Client: How does a small protein grip a surface that mixes exposed charges with small nonpolar patches? My target is a cupin from Actinomycetes, and my design is a 64-residue minibinder.

Target sequence: MFDDSGKADMSALIHLPHRTVTGDLEAAGRRAGADSGDPRLKTLAADSGTDAQVGVWECEPGGWPVVDRPDTETCYIVSGRAKITDDQTGRVVEVGAGDFVVLPPGWTGRWDVVETLRKVYTIF

Starting binder: MYEQLYRKAKKAANKYVLPGEMVRILDLEARLIKSSPGPVFEAYVLFENHYSGEIELKRFIIEL

Predicted structure:
């Protein structure tokens, strides 16, 4: 029966219930390019059959620059705290649980995770 | 057709970086190797890990 999959079928719905979003994630190495800390990552990537990357991501305190993003990212912050420095405007935005963030193609700035941060992301 | 090929090549290259990381496609050279039942390409993809700056060249078989 295909209600739980359609995964062989690229049109299937993708559902990550609350308990999955807030539950255990798989260790996924460290944040490449970090210039502050040496933060470990944990992830749960969803294979949607689409071109978008979708999943849950968690990162220990640390910081890294972002230069000329190749893709759009939208993300909802599940927990934790970070500062995002937006080089285009000079603003430093503090983000925490409940916040929604959009980083467009071409965006340059940096993330500085202050408290272990978990987000749900879509990158396209 | 090129747009679809580009998107799938990028998706394939993303498997070589951590989930939630990004690649930048620097070059994509592809040739059609089969047209039926649907097009299949051999693609050589030069890409950069956006965070580490590492650059790789990989060959993918891409079905459209």
């Amino acid at each position: 029966m295909f209600d739980d999959s359609g995964k062989a079928d690229m049109s299937a719905l993708i559902h990550l219930p609350h308990r999955t979003v807030t539950g255990d994630l798989e260790a996924a190495g460290r944040r490449a390019g970090a210039d502050s800390g040496d933060p470990r990552l944990k992830t749960l990537a969803a294979d949607s059959g689409t071109d978008a990357q979708v999943g849950v991501w968690e990162c220990e305190p640390g910081g890294w620059p972002v230069v000329d993003r190749p893709d759009t990212e939208t993300c909802y912050i599940v927990s934790g705290r970070a500062k995002i420095t937006d080089d285009q405007t000079g603003r430093v935005v503090e983000v925490g649980a409940g916040d929604f963030v959009v980083l467009p193609p071409g965006w340059t700035g940096r993330w500085d995770v202050v408290e272990t941060l978990r987000k749900v992301y879509t990158i396209f | 057709m090129y747009e679809q090929l580009y998107r799938k090549a990028k998706k394939a290259a993303n498997k070589y970086v951590l989930p939630g990381e990004m690649v930048r496609i620097l070059d994509l050279e592809a040739r059609l190797i089969k047209s039926s039942p649907g097009p299949v390409f051999e693609a050589y993809v030069l890409f950069e890990n956006h965070y580490s700056g590492e650059i790789e060249l990989k060959r993918f078989i891409i079905e459209l």

Consultant: It has to cover nonpolar groups while giving partners to the polar ones it takes out of water. All structures and binding changes here come from computation, not experiment. Each step makes substitutions in the template, the best binder so far. Residues are the binder's unless assigned to the target.

Client: What happens with lysine 11 to isoleucine, leucine 18 to alanine and valine 23 to isoleucine?

Consultant: The step is predicted to be damaging. Lys11, in the helix, hydrogen-bonds to the backbone of target Thr50, which an isoleucine side chain cannot do. Alanine shortens loop residue Leu18, which rests on target Ala28, while Val23 only grazes target Pro70. The variant has no reliable placement, so explanations in such cases are inferences from the template.

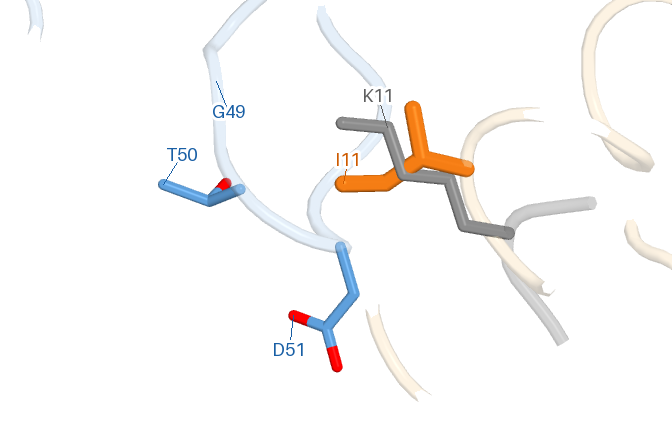
Lysine 11 to isoleucine near target Gly49, Thr50 and Asp51, with the old side chain gray, the new orange and target residues blue. Here and below, any dashes link polar atoms that lie close in one sampled model; only those that persist from model to model count as bonds in the text.

Client: And asparagine 14 to lysine, leucine 18 to lysine and methionine 22 to alanine?

Consultant: They are predicted to be damaging, with no dependable pose. Met22 reaches from its loop to target Arg69, Pro70, Asp71 and Ile123, packing that alanine probably forfeits. The lysines also bring charge near target Gln53 and Ala28.

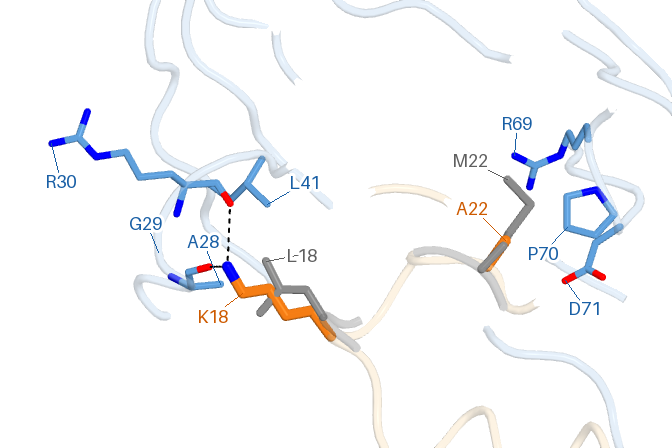
Methionine 22 to alanine and leucine 18 to lysine, with target Ala28, Leu41, Arg69 and Pro70.

Client: What about arginine 7 to tyrosine, proline 19 to isoleucine and methionine 22 to tryptophan?

Consultant: A damaging effect is predicted, and the new contacts are uncertain. Tyrosine cannot keep Arg7's salt bridge to target Asp51. Pro19 lies against target Thr43 and Ala45 and may stiffen its loop, while tryptophan may fit less easily than flexible methionine.

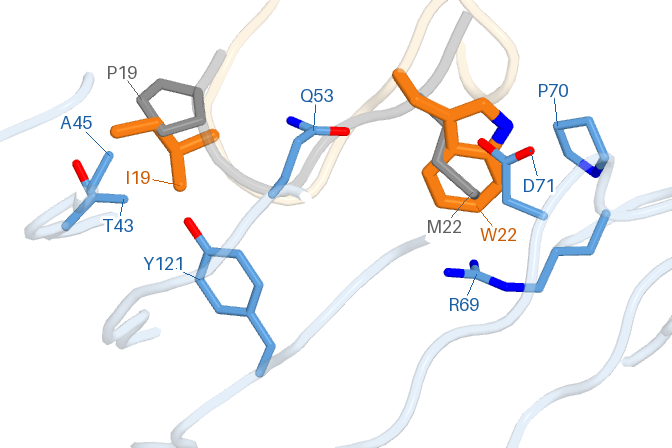
Methionine 22 to tryptophan and proline 19 to isoleucine, with target Thr43, Ala45, Arg69 and Pro70.

Client: Glutamate 21 to aspartate, tyrosine 51 to methionine and serine 52 to alanine?

Consultant: These loop substitutions are predicted to be damaging, leaving the pose unresolved. Glu21 forms a salt bridge with target Arg31, which shorter aspartate might miss. Tyr51's ring, lying against target Arg31, Ala32 and Trp64, also goes. Ser52 has little contact to lose.

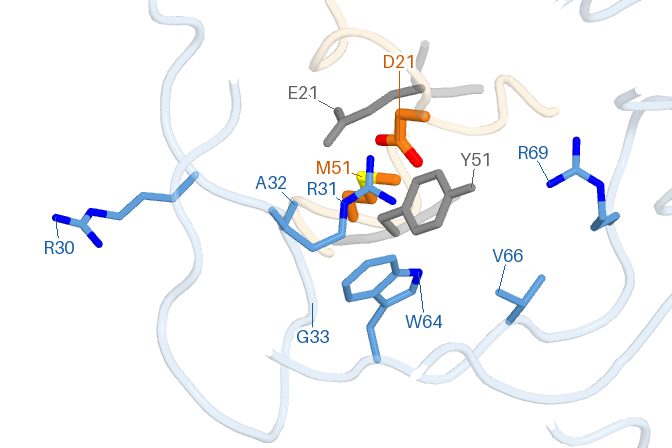
Tyrosine 51 to methionine and glutamate 21 to aspartate, overlaid on the template's pose near target Arg31, Ala32 and Trp64.

Client: How about proline 19 to asparagine, glutamate 21 to aspartate and histidine 50 to methionine?

Consultant: That combination is predicted to be damaging. Loop residue His50 hydrogen-bonds to the backbone of target Val67, a role methionine cannot fill. Pro19's packing and Glu21's reach may suffer too, though no clear pose confirms it.

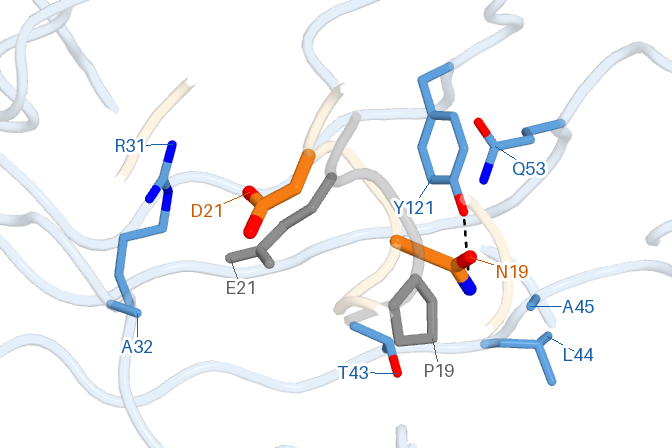
Proline 19 to asparagine and glutamate 21 to aspartate, with target Arg31, Thr43, Ala45 and Gln53.

Client: And asparagine 14 to glutamine, valine 23 to isoleucine, tyrosine 51 to aspartate and lysine 58 to glutamate?

Consultant: Together they are predicted to be advantageous, and all four enter the template. The binder's new Asp51 forms a salt bridge with target Arg31, and the longer Gln14 settles against target Gln53. Ile23 still just brushes target Pro70, and Glu58 makes no lasting contact. The gains plausibly outweigh the loss of some packing, including Pro19 on target Thr43 and His50 on target Val67, but no substitution is isolated.

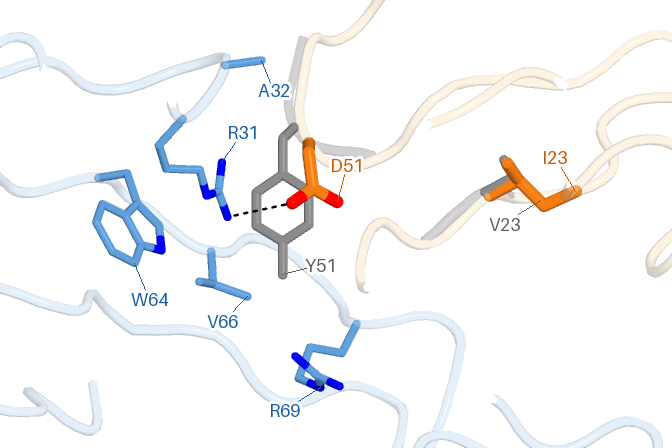
Tyrosine 51 to aspartate and valine 23 to isoleucine, with target Arg31, Ala32, Trp64 and Arg69.

Client: What of arginine 7 to methionine, leucine 18 to lysine, methionine 22 to leucine and serine 52 to phenylalanine?

Consultant: This is predicted to be severely damaging, with no trustworthy placement. Arg7's pairing with target Asp51 goes, and branched leucine may not follow Met22's path across target Arg69 and Pro70. Lys18 adds charge near target Leu41, and Phe52 bulk near target Ala32.

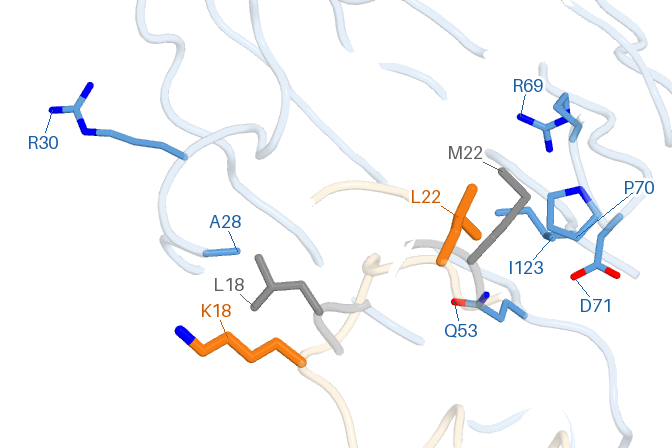
Methionine 22 to leucine and leucine 18 to lysine, overlaid on the template's pose near target Ala28, Pro70 and Ile123.

Client: Glutamine 14 to glutamate, leucine 18 to valine and methionine 22 to tyrosine?

Consultant: The prediction is that they are damaging. The pose is uncertain, but Glu14 would add negative charge by target Gln53, near an acidic loop. Valine has less reach toward target Ala28, and tyrosine may crowd target Pro70.

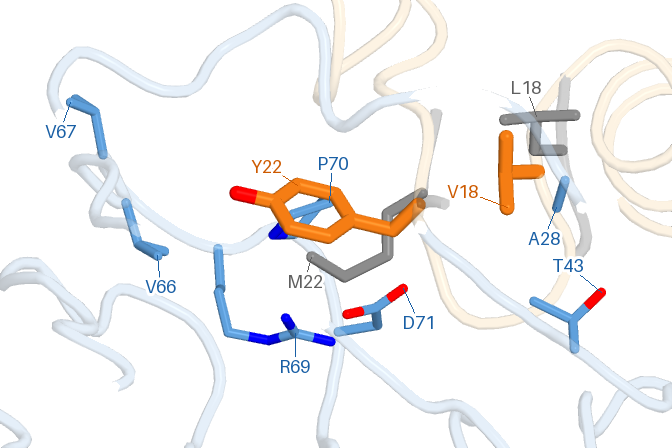
Methionine 22 to tyrosine and leucine 18 to valine, with target Ala28, Val66, Arg69 and Pro70.

Client: What about glycine 20 to tyrosine, methionine 22 to glutamate and arginine 24 to leucine?

Consultant: They are predicted to be very damaging, and no firm pose emerges. Gly20's backbone hydrogen-bonds to target Gln53, a close approach that a ring could obstruct. Arg24, on the first strand, loses the charge that pairs with target Asp68, while Glu22 puts an acid near that same target loop.

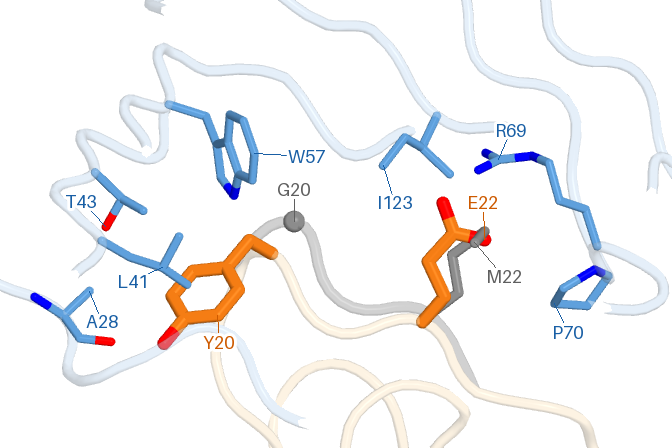
Methionine 22 to glutamate and glycine 20 to tyrosine, overlaid on the template's pose near target Leu41, Trp57 and Pro70.

Client: And arginine 7 to glutamine, arginine 24 to isoleucine and aspartate 51 to glycine?

Consultant: A severely damaging result is predicted. The original residues form salt bridges with target Asp51, Asp68 and Arg31, respectively. Neutralizing them together may explain why the variant finds no definite position.

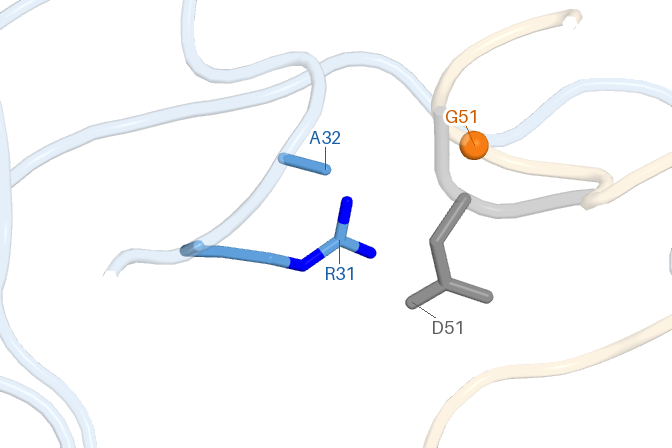
Aspartate 51 to glycine, overlaid on the template's pose beside target Arg31 and Ala32.

Client: Lysine 11 to glycine, glycine 20 to serine, aspartate 51 to glutamate and serine 52 to alanine?

Consultant: This step is predicted to be highly damaging, its geometry unclear. Glycine removes Lys11's bond to target Thr50 and may loosen the helix. Serine could crowd the loop at target Gln53, and glutamate keeps the charge facing target Arg31 but alters its reach.

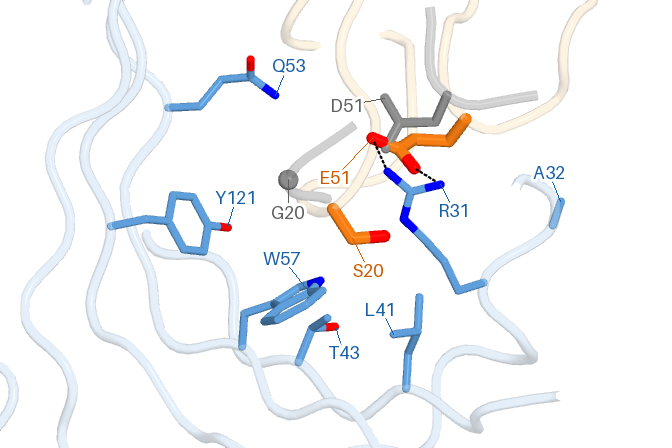
Aspartate 51 to glutamate and glycine 20 to serine, with target Arg31, Thr43 and Gln53.

Client: How do lysine 11 to leucine, glycine 20 to asparagine and aspartate 51 to leucine fare?

Consultant: They are predicted to be strongly damaging, without a credible pose. Leucine side chains can supply neither the hydrogen bond to target Thr50 nor the salt bridge to target Arg31, and asparagine may distort the loop.

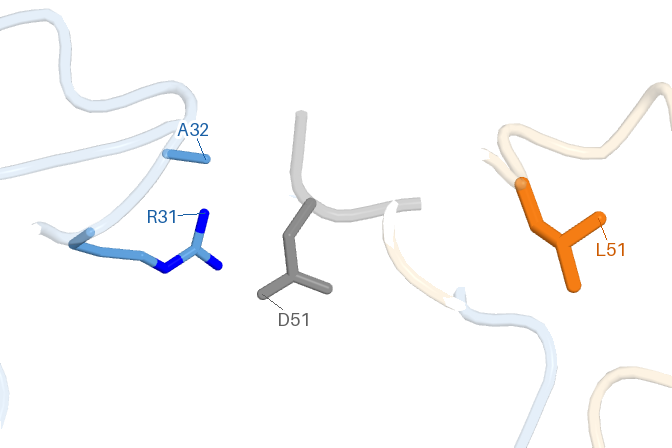
Aspartate 51 to leucine, overlaid on the template's pose beside target Arg31 and Ala32.

Client: Glutamine 14 to glutamate, leucine 18 to lysine, glutamate 21 to aspartate and aspartate 51 to asparagine?

Consultant: That set is predicted to be very damaging. Its contacts are unresolved, but charge is a plausible cause: Asn51 cannot form an ion pair with target Arg31, Lys18 would approach target Arg30, and Glu14 would lie near the target's acids.

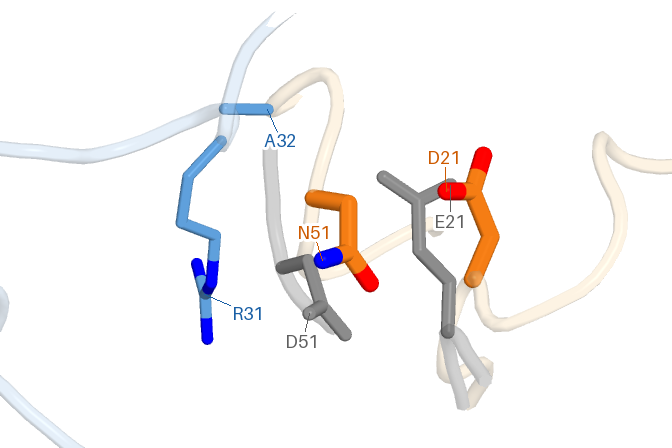
Aspartate 51 to asparagine and glutamate 21 to aspartate, overlaid on the template's pose beside target Arg31 and Ala32.

Client: What about glutamine 14 to tryptophan, glycine 20 to valine and isoleucine 23 to phenylalanine?

Consultant: The predicted effect is severely damaging. All three add bulk, two of them where the binder already meets target Gln53. Crowding seems likely, although there is no reliable structure to show it.

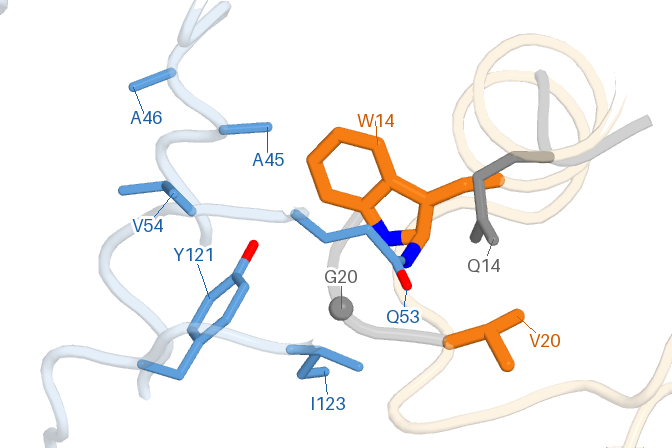
Glutamine 14 to tryptophan and glycine 20 to valine, with target Ala45, Gln53 and Tyr121.

Client: And lysine 8 to tyrosine, lysine 11 to arginine and leucine 18 to isoleucine?

Consultant: These are predicted to be strongly advantageous, and the template takes all three. Where Lys11 bonded to target Thr50, Arg11 forms a salt bridge with target Asp47, bonds to the backbone of target Gly49 and lies along that loop. Its broad guanidinium group suits several partners at once. Ile18 sits against target Ala28 and Leu41, which Leu18 only skimmed in the outgoing template. Tyr8 has no persistent contact.

Nearby, Lys10 moves its salt bridge from target Asp71 to target Asp51, replacing Arg7's, and Gln14 bonds to that residue's backbone. Met22 leaves target Ile123. The credit belongs to the set.

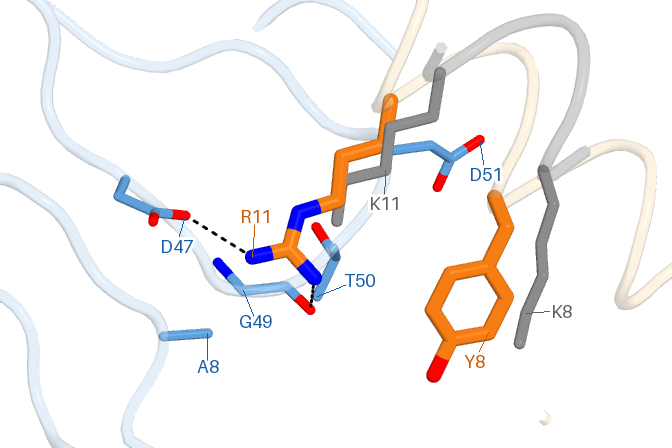
Lysine 11 to arginine and lysine 8 to tyrosine, with target Asp47, Gly49, Thr50 and Asp51.

Client: Alanine 13 to valine, aspartate 27 to lysine and lysine 34 to alanine?

Consultant: The step is predicted to be advantageous, so all three carry forward. Position 13 is in the helix and the others are in the first strand. None steadily touches the target before or after, so contacts do not explain the gain.

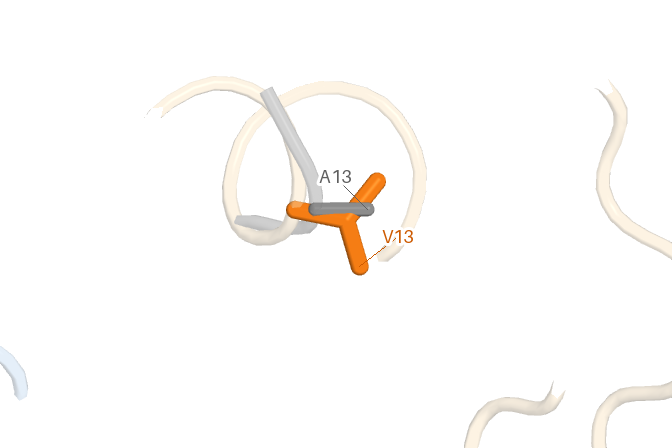
Alanine 13 to valine, with no target residue near enough to draw.

Client: What of glycine 20 to asparagine, arginine 24 to histidine and leucine 64 to glycine?

Consultant: They are predicted to be highly damaging, with the pose in doubt. Histidine is shorter and mostly neutral, probably a poor partner for target Asp68. Asn20 may disturb the approach to target Gln53, while Leu64 has no regular contact to lose.

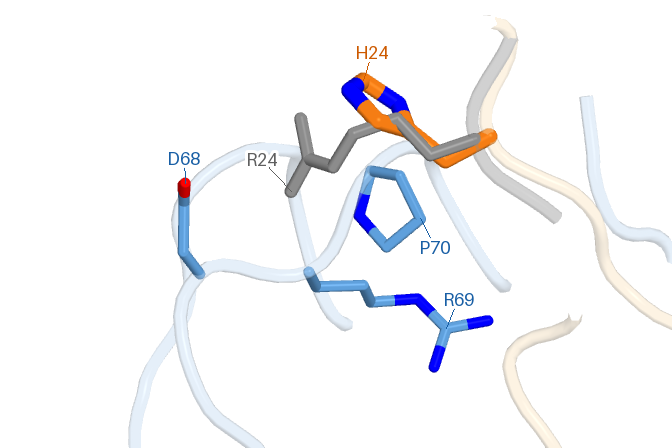
Arginine 24 to histidine, overlaid on the template's pose beside target Asp68, Arg69 and Pro70.

Client: Tyrosine 8 to serine, glutamate 21 to isoleucine and isoleucine 61 to histidine?

Consultant: A very damaging outcome is predicted, with no settled placement. Contacts explain little, since only Glu21 engages the target, bonding through its backbone to target Gln53. The loop's shape, or the fold around Ile61 in the third strand, might be affected.

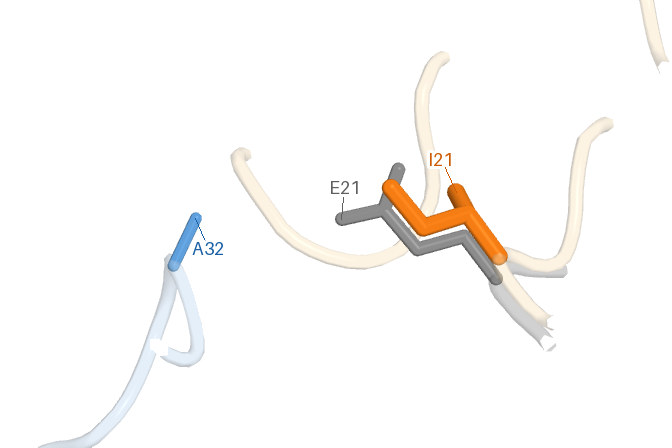
Glutamate 21 to isoleucine, with target Ala32.

Client: And tyrosine 8 to lysine, isoleucine 18 to lysine and isoleucine 23 to valine?

Consultant: This is predicted to be severely damaging. Lys18 gains hydrogen bonds to the backbones of target Ala28 and Arg30 but gives up target Leu41, and Lys10 loses its hold on target Asp51. The new bonds may not repay those losses. Positions 8 and 23 make little or no contact either way, yet could contribute.

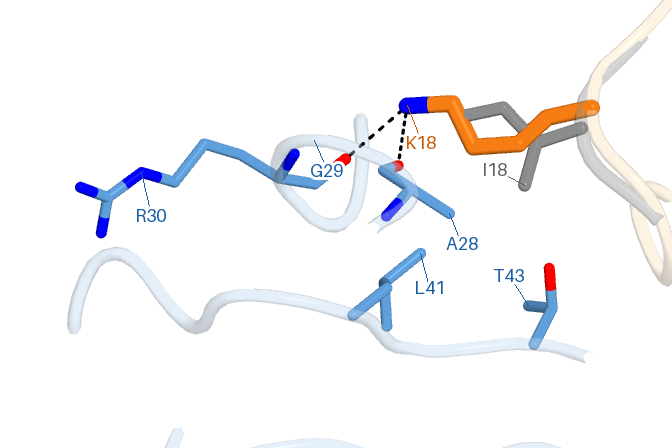
Isoleucine 18 to lysine, with target Ala28, Arg30 and Leu41.

Client: Which design is best overall?

Consultant: The template that gained Val13, Lys27 and Ala34, which is predicted to bind far better than the start.

Its sequence: MYEQLYRYAKRAVQKYVIPGEMIRILKLEARLIASSPGPVFEAYVLFENHDSGEIELERFIIEL

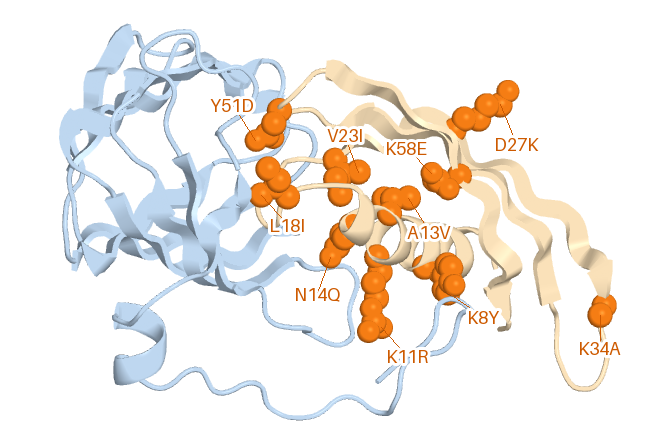
The whole final complex, with the target pale blue, the binder pale orange and side chains that differ from the start as orange spheres.

Client: So what does this target want from a binder?

Consultant: The predictions favor matched charges around a close-fitting loop. Basic Lys10, Arg11 and Arg24 meet target Asp51, Asp47 and Asp68, respectively, and the binder's Asp51 meets target Arg31. Polar Gln14 and His50 bond to the target's backbone. In the loop, nonpolar Ile18, Pro19 and Met22 provide packing, while the backbones of Gly20 and Glu21 hold target Gln53.

Because the substitutions come in groups, single-position advice is inferred. Still, the predictions favor keeping glycine at 20 and methionine at 22, and avoiding lysine at 18, uncharged residues at 11 and 24, and replacement of the binder's Asp51.